The binder, an antibody Fv, covered a largely helical, strongly basic surface of the bacterial large ribosomal subunit protein uL29. One helix offered an exposed phenylalanine and isoleucine among its arginines and lysines, and a second, beyond a short loop, displayed a run of positive charges. Nothing was measured in a laboratory: all structures and effects on binding were computed predictions.

Target sequence: MKASELREQSPEALRALLLERRKEQFRQRIQKATGQLEAKQSIRETRRDIARIKTVLQQLNDRTDR

Starting antibody: VH: QVQLQQSGPRLVRPSQTLSLTCAISGDSVSSEFIEVSWIRQSPSRGLEWLGRTIIYGKVYNDYAVSVKSRITVNPDTSRNQFTLQLNSVTPEDTALYYCARSLNDLFVTLFEYWGQGTLVTVSS VL: QSALTQPASVSGSPGQSITISCTGTSSDIGDYDDVSWYQQHPDKAPKVLLYDVSERPSGVSSRFSGSKSGNTASLTISGLQAEDQADYHCSSDADPLDDVFGGGTKLTVL

Co-folded model of the target and the binder:
């Protein structure tokens, strides 16, 4: 998801999305342990999504904290 | 609070098996899942992650490539204990061994709770 | 030896700010925000200071801050105090999902 789309979301929606992406990372750790982790591209995409969500959350917090 | 208590011998001879136990107590022992890692520390290598054990319905083990051929972790879920076995040790396995638990609420690998450490010397 | 490179030692005087670097690759640090920092006093287990580059767990002083630029993550300690004298370790979730640590940095408070 692009940063511009993320900036349209409320902070509450972004925190829910962040948690969902973190739960996906947990599922991927389990898949790795069982030898079922087939799409390393999805690992990288999940990590990038998390980084983008956190960047947008920080930008919104910075604006409210002035 | 979550506590991790370690036990095991401190001196092991080369070619033998190093065996350490980590017992977990406190609120988190009733969590939906448990994710515990073994980490060792030596002056020459610093901190080195050895592997993780996830208990979520079933037991899932994932070991670092550097030790994968020699390492086993045996959980005892009735006692909330994890026993590390590292086979065929050499003096290079001399280290301070820690068990550590990840924080469940964040679903990240963040080692928030640590055992007290067990210094294991591998020497003839 | 370790996949992440830290300076062996840094020093500073009380009240100053210091920065400890942690350099990896694009797959360790550059492309992702899976960097954590741990403080370790002598004869103690490590204690988490930061995760996700810059997030502080509850109870960690705001004097500890983190940032990332390119393949280098940085821990900054402002208002340096005597109790900050310790070893500092960075870690990352390397691709594919293996945890790695830096070699550690000894901070001396002069």
């Amino acid at each position: 998801m692009k940063a511009s789309e993320l900036r349209e979301q409320s902070p509450e929606a972004l925190r829910a999305l962040l948690l969902e992406r973190r739960k996906e990372q947990f599922r991927q750790r389990i898949q790795k342990a069982t030898g079922q982790l087939e799409a390393k591209q999805s690992i990288r995409e999940t990590r990038r999504d998390i980084a983008r969500i956190k960047t947008v959350l920080q930008q919104l917090n910075d604006r409210t904290d002035r | 609070q979550v506590q991790l208590q370690q036990s095991g011998p401190r001196l092991v001879r080369p070619s033998q098996t190093l065996s350490l136990t980590c017992a977990i107590s406190g609120d988190s022992v009733s969590s939906e899942f448990i994710e515990v890692s073994w980490i060792r520390q030596s002056p020459s290598r610093g901190l080195e992650w050895l592997g993780r054990t996830i208990i979520y319905g079933k037991v899932y083990n994932d070991y670092a490539v550097s030790v994968k051929s020699r390492i086993t972790v045996n959980p005892d879920t009735s006692r909330n204990q994890f026993t590390l076995q590292l086979n065929s040790v050499t003096p290079e396995d001399t280290a301070l061994y820690y068990c550590a638990r990840s924080l469940n609420d964040l679903f990240v690998t963040l080692f928030e709770y640590w055992g007290q450490g067990t210094l294991v010397t591998v020497s003839s | 030896q370790s996949a992440l490179t830290q300076p062996a030692s840094v020093s500073g005087s009380p009240g100053q700010s210091i920065t400890i670097s942690c350099t990896g690759t694009s797959s360790d640090i550059g492309d992702y925000d899976d960097v954590s920092w741990y403080q370790q006093h002598p004869d103690k287990a490590p204690k988490v200071l930061l995760y996700d580059v810059s997030e502080r767990p509850s109870g960690v002083s705001s004097r500890f801050s983190g940032s990332k630029s390119g393949n280098t993550a940085s821990l900054t300690i402002s208002g340096l105090q005597a109790e900050d004298q310790a070893d500092y370790h960075c870690s990352s979730d390397a691709d594919p999902l293996d945890d790695v640590f830096g070699g550690g940095t000894k901070l001396t408070v002069l």

Residues are numbered sequentially along each chain, without an antibody numbering scheme. In the starting model, heavy-chain Phe33, Ile54, Tyr56, Tyr60 and Phe107 gathered around target Phe26 and Ile30, while heavy-chain Glu35 and Arg52 met target Arg29. Light-chain carboxylates paired with target Arg22, Lys32, Arg44, Arg47, Arg48 and Lys54, and light-chain Leu97 reached both helices. Each mutant was made from, and compared with, the best design up to that point, called the parent sequence.

The light-chain D33N mutant was predicted to bind the target about as well as the starting antibody. Asp33, in CDR-L1, had rested against target Ala51. Asparagine kept that contact and added a hydrogen bond to the alanine's backbone, but neighbouring light-chain Asp34 lost its salt bridge to target Arg22. The changes may have offset each other, and the replacement was not kept.

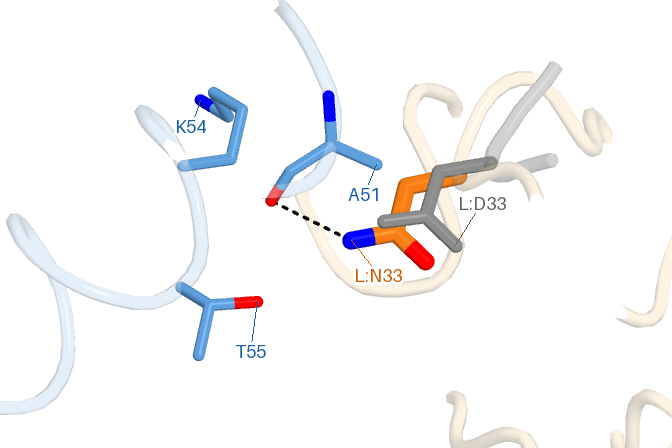
Light-chain D33N near target Ala51, Lys54 and Thr55, with the old side chain in gray, the new one in orange and target residues in blue. Each close-up shows one of several predicted models, with close polar atoms joined by dashes; the text goes by what most predictions agree on, which may be fewer bonds.

Light-chain P96N seemed to enhance predicted affinity. The CDR-L3 proline had only grazed target Lys32 and Lys40, whereas asparagine formed a backbone hydrogen bond with Lys32. Elsewhere, light-chain Asp28 gained a backbone hydrogen bond to target Arg47, and light-chain Asp34 let go of target Arg22. Removing proline frees a backbone amide and relaxes the chain, which may have let the loop settle against the target. This mutant became the parent sequence.

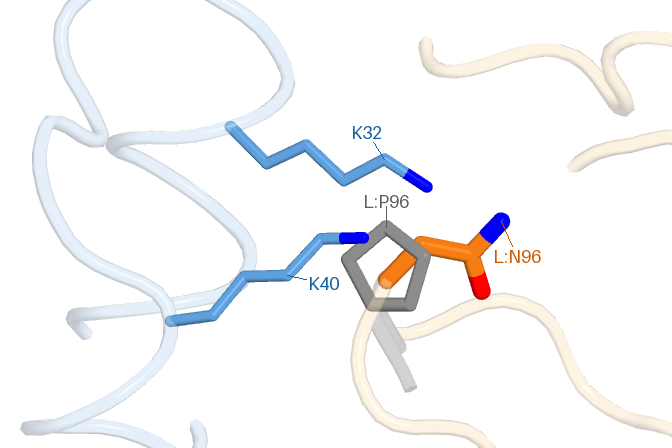
Light-chain P96N beside target Lys32 and Lys40.

For modelled binding to the target, light-chain L97P was severely detrimental. Leu97 had nestled among target Gln28, Arg29, Lys32 and Ile43. The mutant could not be placed reliably on the target, so its contacts were unknown. Proline has less reach than leucine and restricts the backbone, so it plausibly both vacated that space and distorted CDR-L3. Leucine stayed.

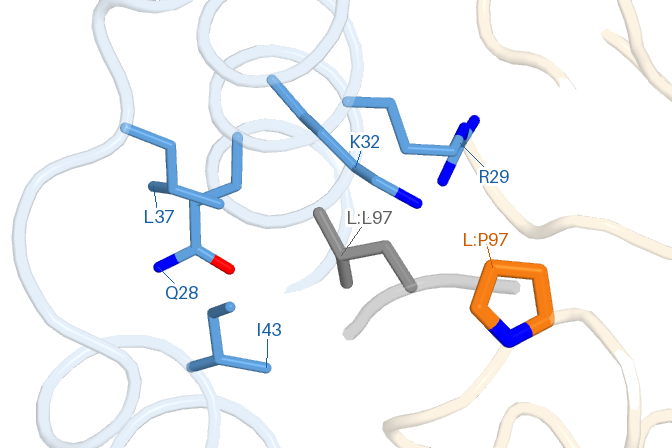
Light-chain L97P, laid onto the parent's pose, with target Gln28, Arg29, Lys32, Leu37 and Ile43.

The heavy-chain F33P mutant's computed engagement with the target remained about steady. Proline touched target Phe26 from CDR-H1, as phenylalanine had. Heavy-chain Glu35 also came to lie against Phe26, and heavy-chain Ile54 against target Arg29. A smaller nonpolar ring apparently sufficed, perhaps because its neighbours closed in, but the parent sequence was unchanged.

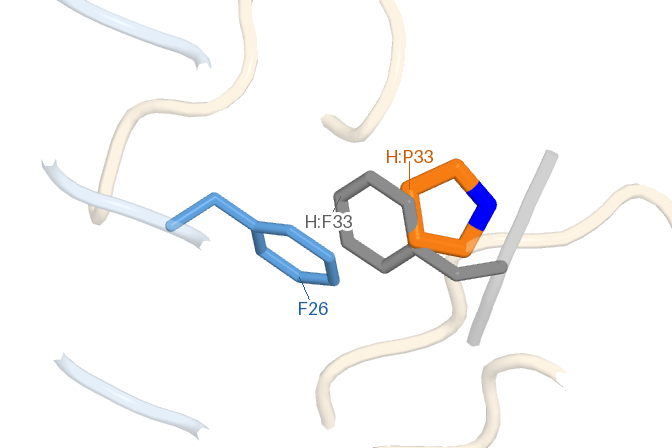
Heavy-chain F33P next to target Phe26.

Heavy-chain Y60T left the binder's predicted hold much looser than that of the parent sequence. Tyr60, in CDR-H2, had spanned target Ile30 and Thr34, while threonine reached only Ile30. Heavy-chain Tyr56 also parted from Ile30, and light-chain Tyr32 from target Arg44. The short, branched side chain probably could not cover the end of this helix as the tyrosine ring had.

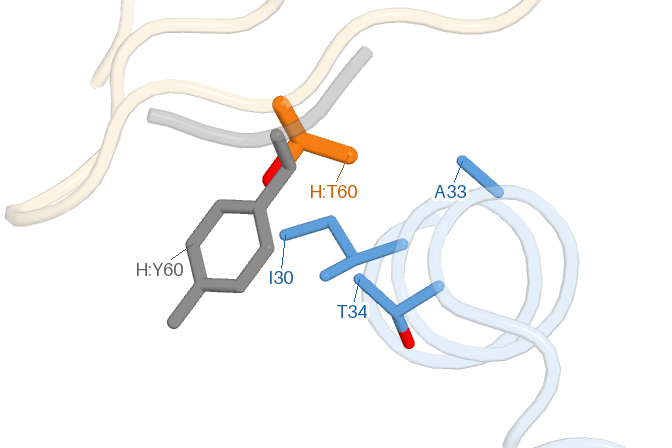
Heavy-chain Y60T with target Ile30, Ala33 and Thr34.

With heavy-chain Y60W present, the binder's hold was expected to loosen. Tryptophan likewise kept target Ile30 and missed Thr34, and heavy-chain Tyr56 again lost Ile30. The penalty was smaller than with threonine, suggesting that a large aromatic face recovered part of tyrosine's contribution, but that its particular shape or hydroxyl also mattered. Tyr60 was retained.

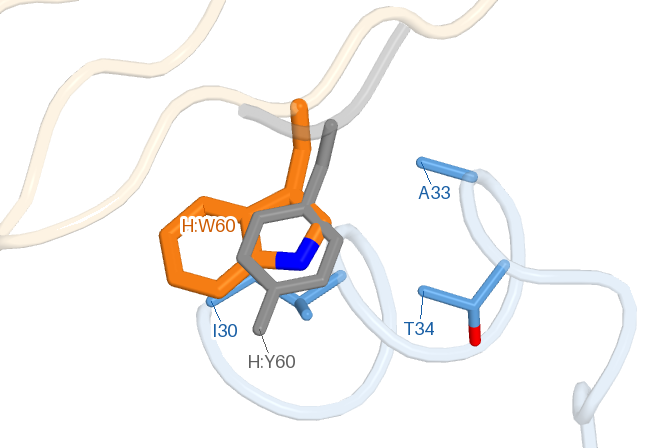
Heavy-chain Y60W with target Ile30, Ala33 and Thr34.

The light-chain L97Y mutant bound about as well as the parent sequence in the prediction. Tyrosine preserved leucine's contacts with target Gln28, Arg29 and Ile43, gave up Lys32, reached Gln25 and Arg47, and hydrogen-bonded to Gln28. Light-chain Asp95 lost a salt bridge to target Arg47 and gained one to Lys40, while backbone bonding to Arg47 passed from light-chain Ser27 and Asp28 to Ala94. The site seemed to have room for a larger side chain without rewarding it, and Leu97 remained.

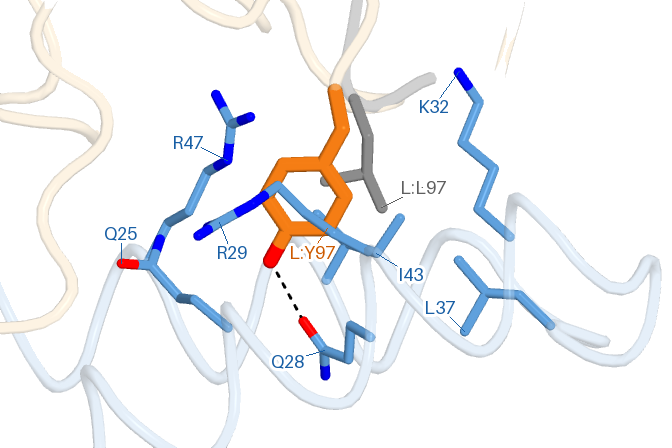
Light-chain L97Y among target Gln25, Gln28, Arg29, Lys32, Ile43 and Arg47.

Heavy-chain R52S appeared to diminish modelled affinity. Arg52, in CDR-H2, had lain against target Arg29 despite the positive charges of that residue and nearby target Lys32. Serine made no lasting contact, and heavy-chain Tyr56 slipped off target Ile30. Arginines can stack through their flat guanidinium groups, and the lost packing may have outweighed any relief from repulsion.

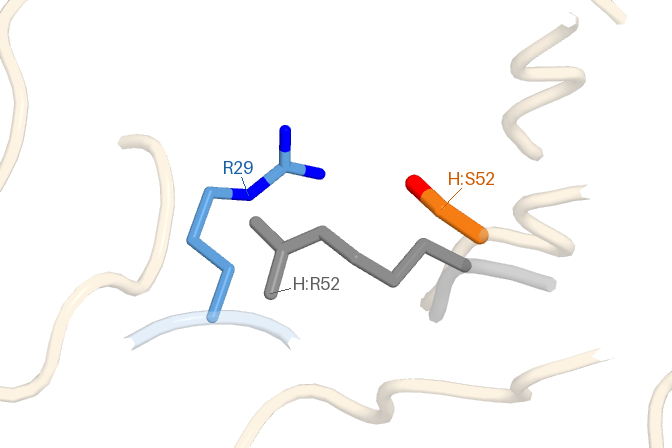
Heavy-chain R52S near target Arg29.

For predicted binding, light-chain D28A was neutral. This CDR-L1 position made a backbone hydrogen bond to target Arg47 as either aspartate or alanine. A main-chain interaction needs no carboxylate, which probably explained why the charge could go at no evident cost. The parent sequence kept Asp28.

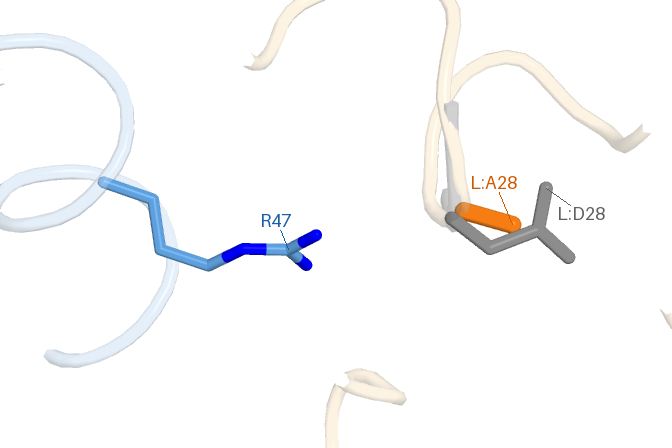
Light-chain D28A beside target Arg47.

The heavy-chain Y56D mutant's engagement with the target was computed to stay about level. Tyr56, in CDR-H2, had touched target Phe26 and Ile30, and aspartate touched only Phe26. The replacement was not adopted, but it suggested that losing the contact between Tyr56 and Ile30 was not by itself what had hurt the mutants at heavy-chain positions 52 and 60.

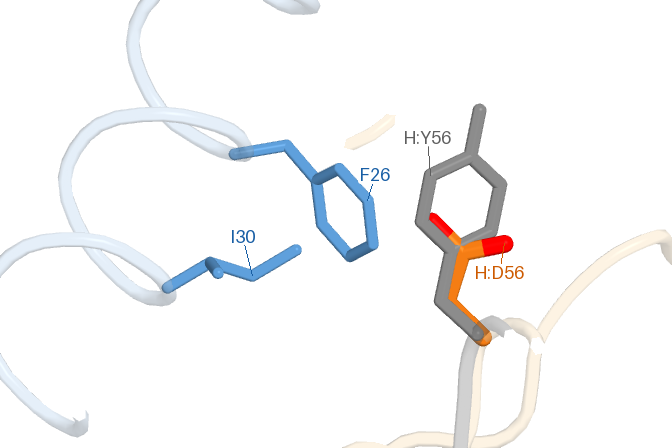
Heavy-chain Y56D with target Phe26 and Ile30.

Light-chain D34T left the modelled hold much as it was. Asp34, in CDR-L1, had formed a salt bridge with target Arg47, which threonine scarcely reached. Backbone bonding to that arginine moved from light-chain Ser27 and Asp28 to Ala94, and heavy-chain Phe107 gained a backbone hydrogen bond to target Arg29. These adjustments may have made up for the missing charge pair. Asp34 stayed in place.

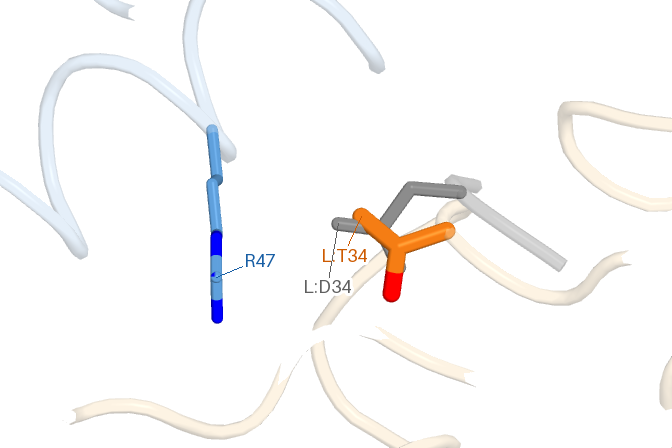
Light-chain D34T near target Arg47.

With light-chain Y32K in place, the binder's grip was expected to hold. Tyr32 had stretched from CDR-L1 across target Arg44, Arg47 and Arg48. Lysine touched only Arg47 and brought a like charge close to it. That arginine gained a salt bridge with light-chain Asp93 and again exchanged light-chain Ser27 and Asp28 for Ala94, while heavy-chain Thr109 lost a hydrogen bond to target Arg29. The surrounding acidic residues may have cushioned the added charge. The mutant was set aside.

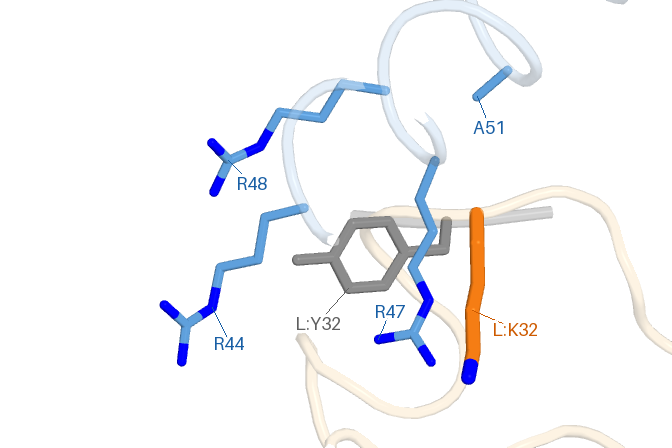
Light-chain Y32K with target Arg44, Arg47, Arg48 and Ala51.

The heavy-chain R52D mutant was predicted to bind the target worse than the parent sequence. Aspartate turned the like-charge encounter with target Arg29 into a salt bridge, but arginine's packing was gone, as was the contact of heavy-chain Tyr56 with target Ile30. As with serine, a short side chain seemed a poor substitute, even with a complementary charge. Heavy-chain Glu35 already paired with Arg29, so another carboxylate may have had little to add.

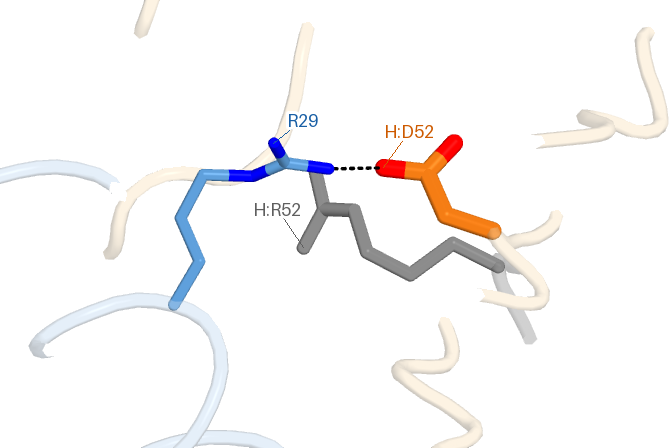
Heavy-chain R52D near target Arg29.

Heavy-chain R52G seemed to diminish computed affinity sharply. Glycine offered nothing in place of arginine's contact with target Arg29, and heavy-chain Tyr56 again left target Ile30. Serine had lost the same contacts, so these did not explain the larger penalty; glycine may also have left a bigger gap or made CDR-H2 too flexible. Arg52 was retained.

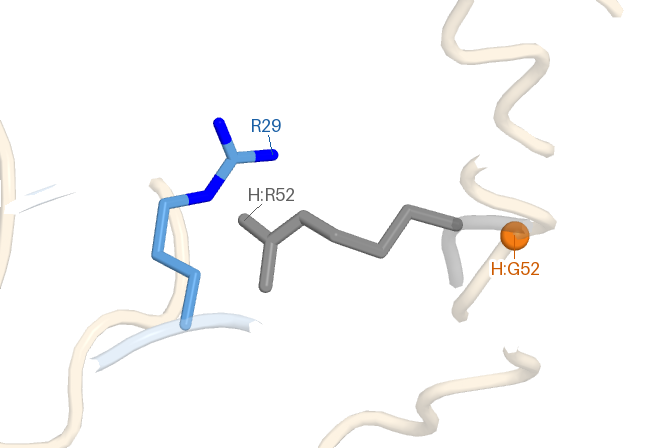
Heavy-chain R52G near target Arg29.

For binding as modelled, heavy-chain N61F was strongly detrimental. Both asparagine and phenylalanine merely brushed target Ala33, but other contacts suffered: heavy-chain Asp62 drew away from Ala33, heavy-chain Tyr56 from target Ile30, and light-chain Leu97 from target Arg29. The damage was probably indirect, with a bulky ring at the base of CDR-H2 disturbing how the neighbouring loops sat. Asn61 was kept.

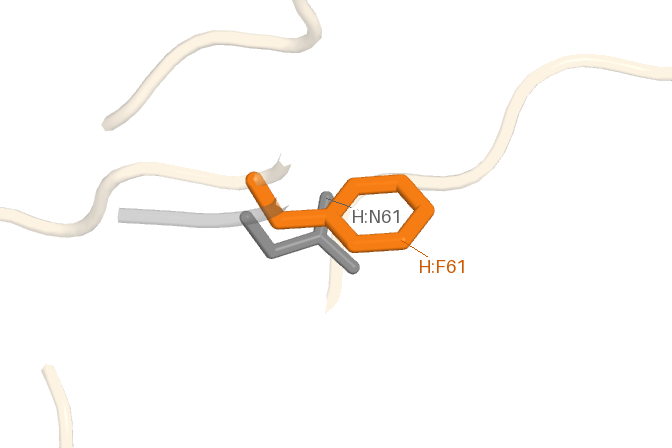
Heavy-chain N61F, with no target residue close enough to be drawn.

The light-chain Y32D mutant's predicted engagement remained about steady. Aspartate gave up tyrosine's contacts with target Arg44 and Arg48 but stayed against Arg47 and formed a salt bridge with it, as did light-chain Asp93. Target Lys54 gained a salt bridge from light-chain Asp33 and a backbone hydrogen bond from light-chain Asp52. Against this, light-chain Asp28 lost its bond to Arg47, and heavy-chain Tyr56 and Thr109 lost target Ile30 and Arg29, respectively. Charge pairing seemed roughly to repay the losses, and Tyr32 stayed.

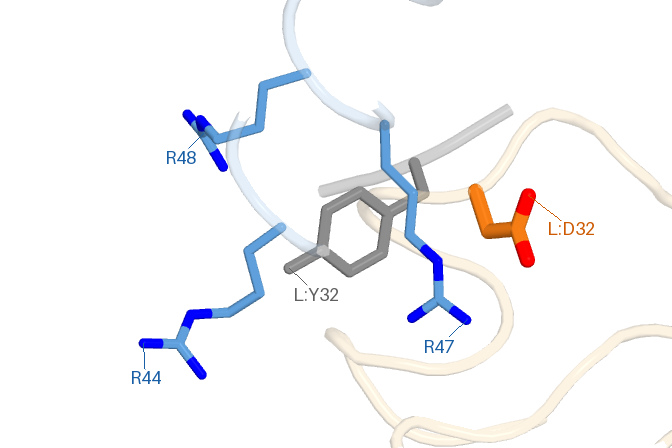
Light-chain Y32D with target Arg44, Arg47 and Arg48.

Light-chain D33N, now made alongside P96N, left the predicted hold tighter than that of the parent sequence. Asparagine rested on target Ala51 just as aspartate had. Heavy-chain Arg52 was no longer close to the like charge of target Lys32, while heavy-chain Tyr56 lost target Ile30 and light-chain Tyr32 lost target Arg44. Reduced repulsion may have helped, but the contacts did not clearly explain the gain. Since the same replacement had been neutral in the starting antibody, its benefit appeared to depend on light-chain Asn96. This mutant became the parent sequence.

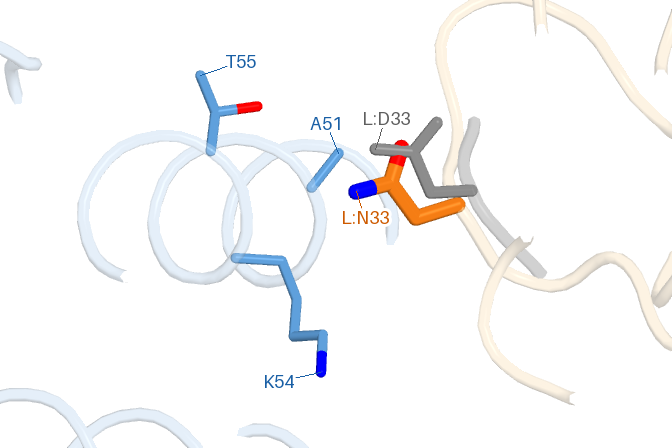
Light-chain D33N near target Ala51, Lys54 and Thr55.

With heavy-chain F33P added to the new parent sequence, the binder's hold was expected to stay about the same. Proline again took over phenylalanine's contact with target Phe26, and heavy-chain Ile54 again reached target Arg29. Either ring seemed adequate in both backgrounds, and the replacement was not carried forward.

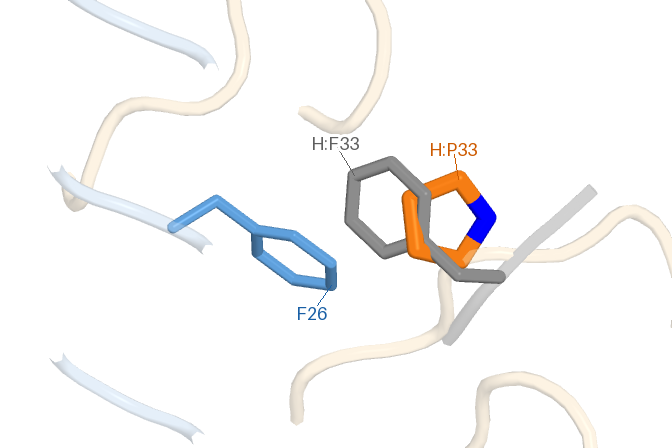
Heavy-chain F33P next to target Phe26.

The best design overall carried light-chain D33N and P96N on an unchanged heavy chain. It was predicted to bind far better than the starting antibody, although confidence in its modelled interface was only moderate.

Final antibody: VH: QVQLQQSGPRLVRPSQTLSLTCAISGDSVSSEFIEVSWIRQSPSRGLEWLGRTIIYGKVYNDYAVSVKSRITVNPDTSRNQFTLQLNSVTPEDTALYYCARSLNDLFVTLFEYWGQGTLVTVSS VL: QSALTQPASVSGSPGQSITISCTGTSSDIGDYNDVSWYQQHPDKAPKVLLYDVSERPSGVSSRFSGSKSGNTASLTISGLQAEDQADYHCSSDADNLDDVFGGGTKLTVL

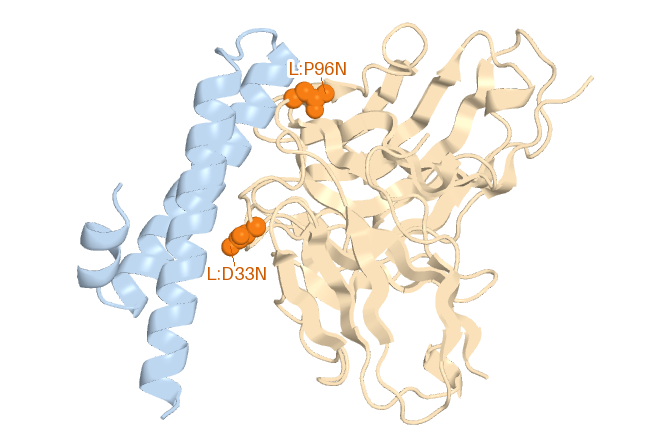
The whole final complex, with the target in pale blue, the binder in pale orange and the side chains that differ from the start as orange spheres.

On this target, the predictions favored close packing along the helix from Phe26 to Thr34. Heavy-chain position 60 did best as tyrosine, spanning target Ile30 and Thr34, and heavy-chain position 52 as arginine, whose long side chain lay against target Arg29 despite the matching charge. Light-chain position 97 suited a sizeable, mostly nonpolar residue, leucine or tyrosine, between target Gln28, Arg29 and Ile43. The gains came from asparagine at light-chain position 96, by target Lys32, and then from asparagine at light-chain position 33, by target Ala51.

The basic surface around target Arg47 was more forgiving. It faced largely acidic loops, yet single replacements at light-chain positions 28, 32 and 34 changed little, as did those at heavy-chain positions 33 and 56 by target Phe26. Heavy-chain Phe107 and Glu35 and light-chain Asp52 also made prominent contacts but were never varied. The predictions argued against proline at light-chain positions 96 and 97, threonine or tryptophan at heavy-chain position 60, a bulky ring at heavy-chain position 61, and a short side chain at heavy-chain position 52, even one that supplied a salt bridge.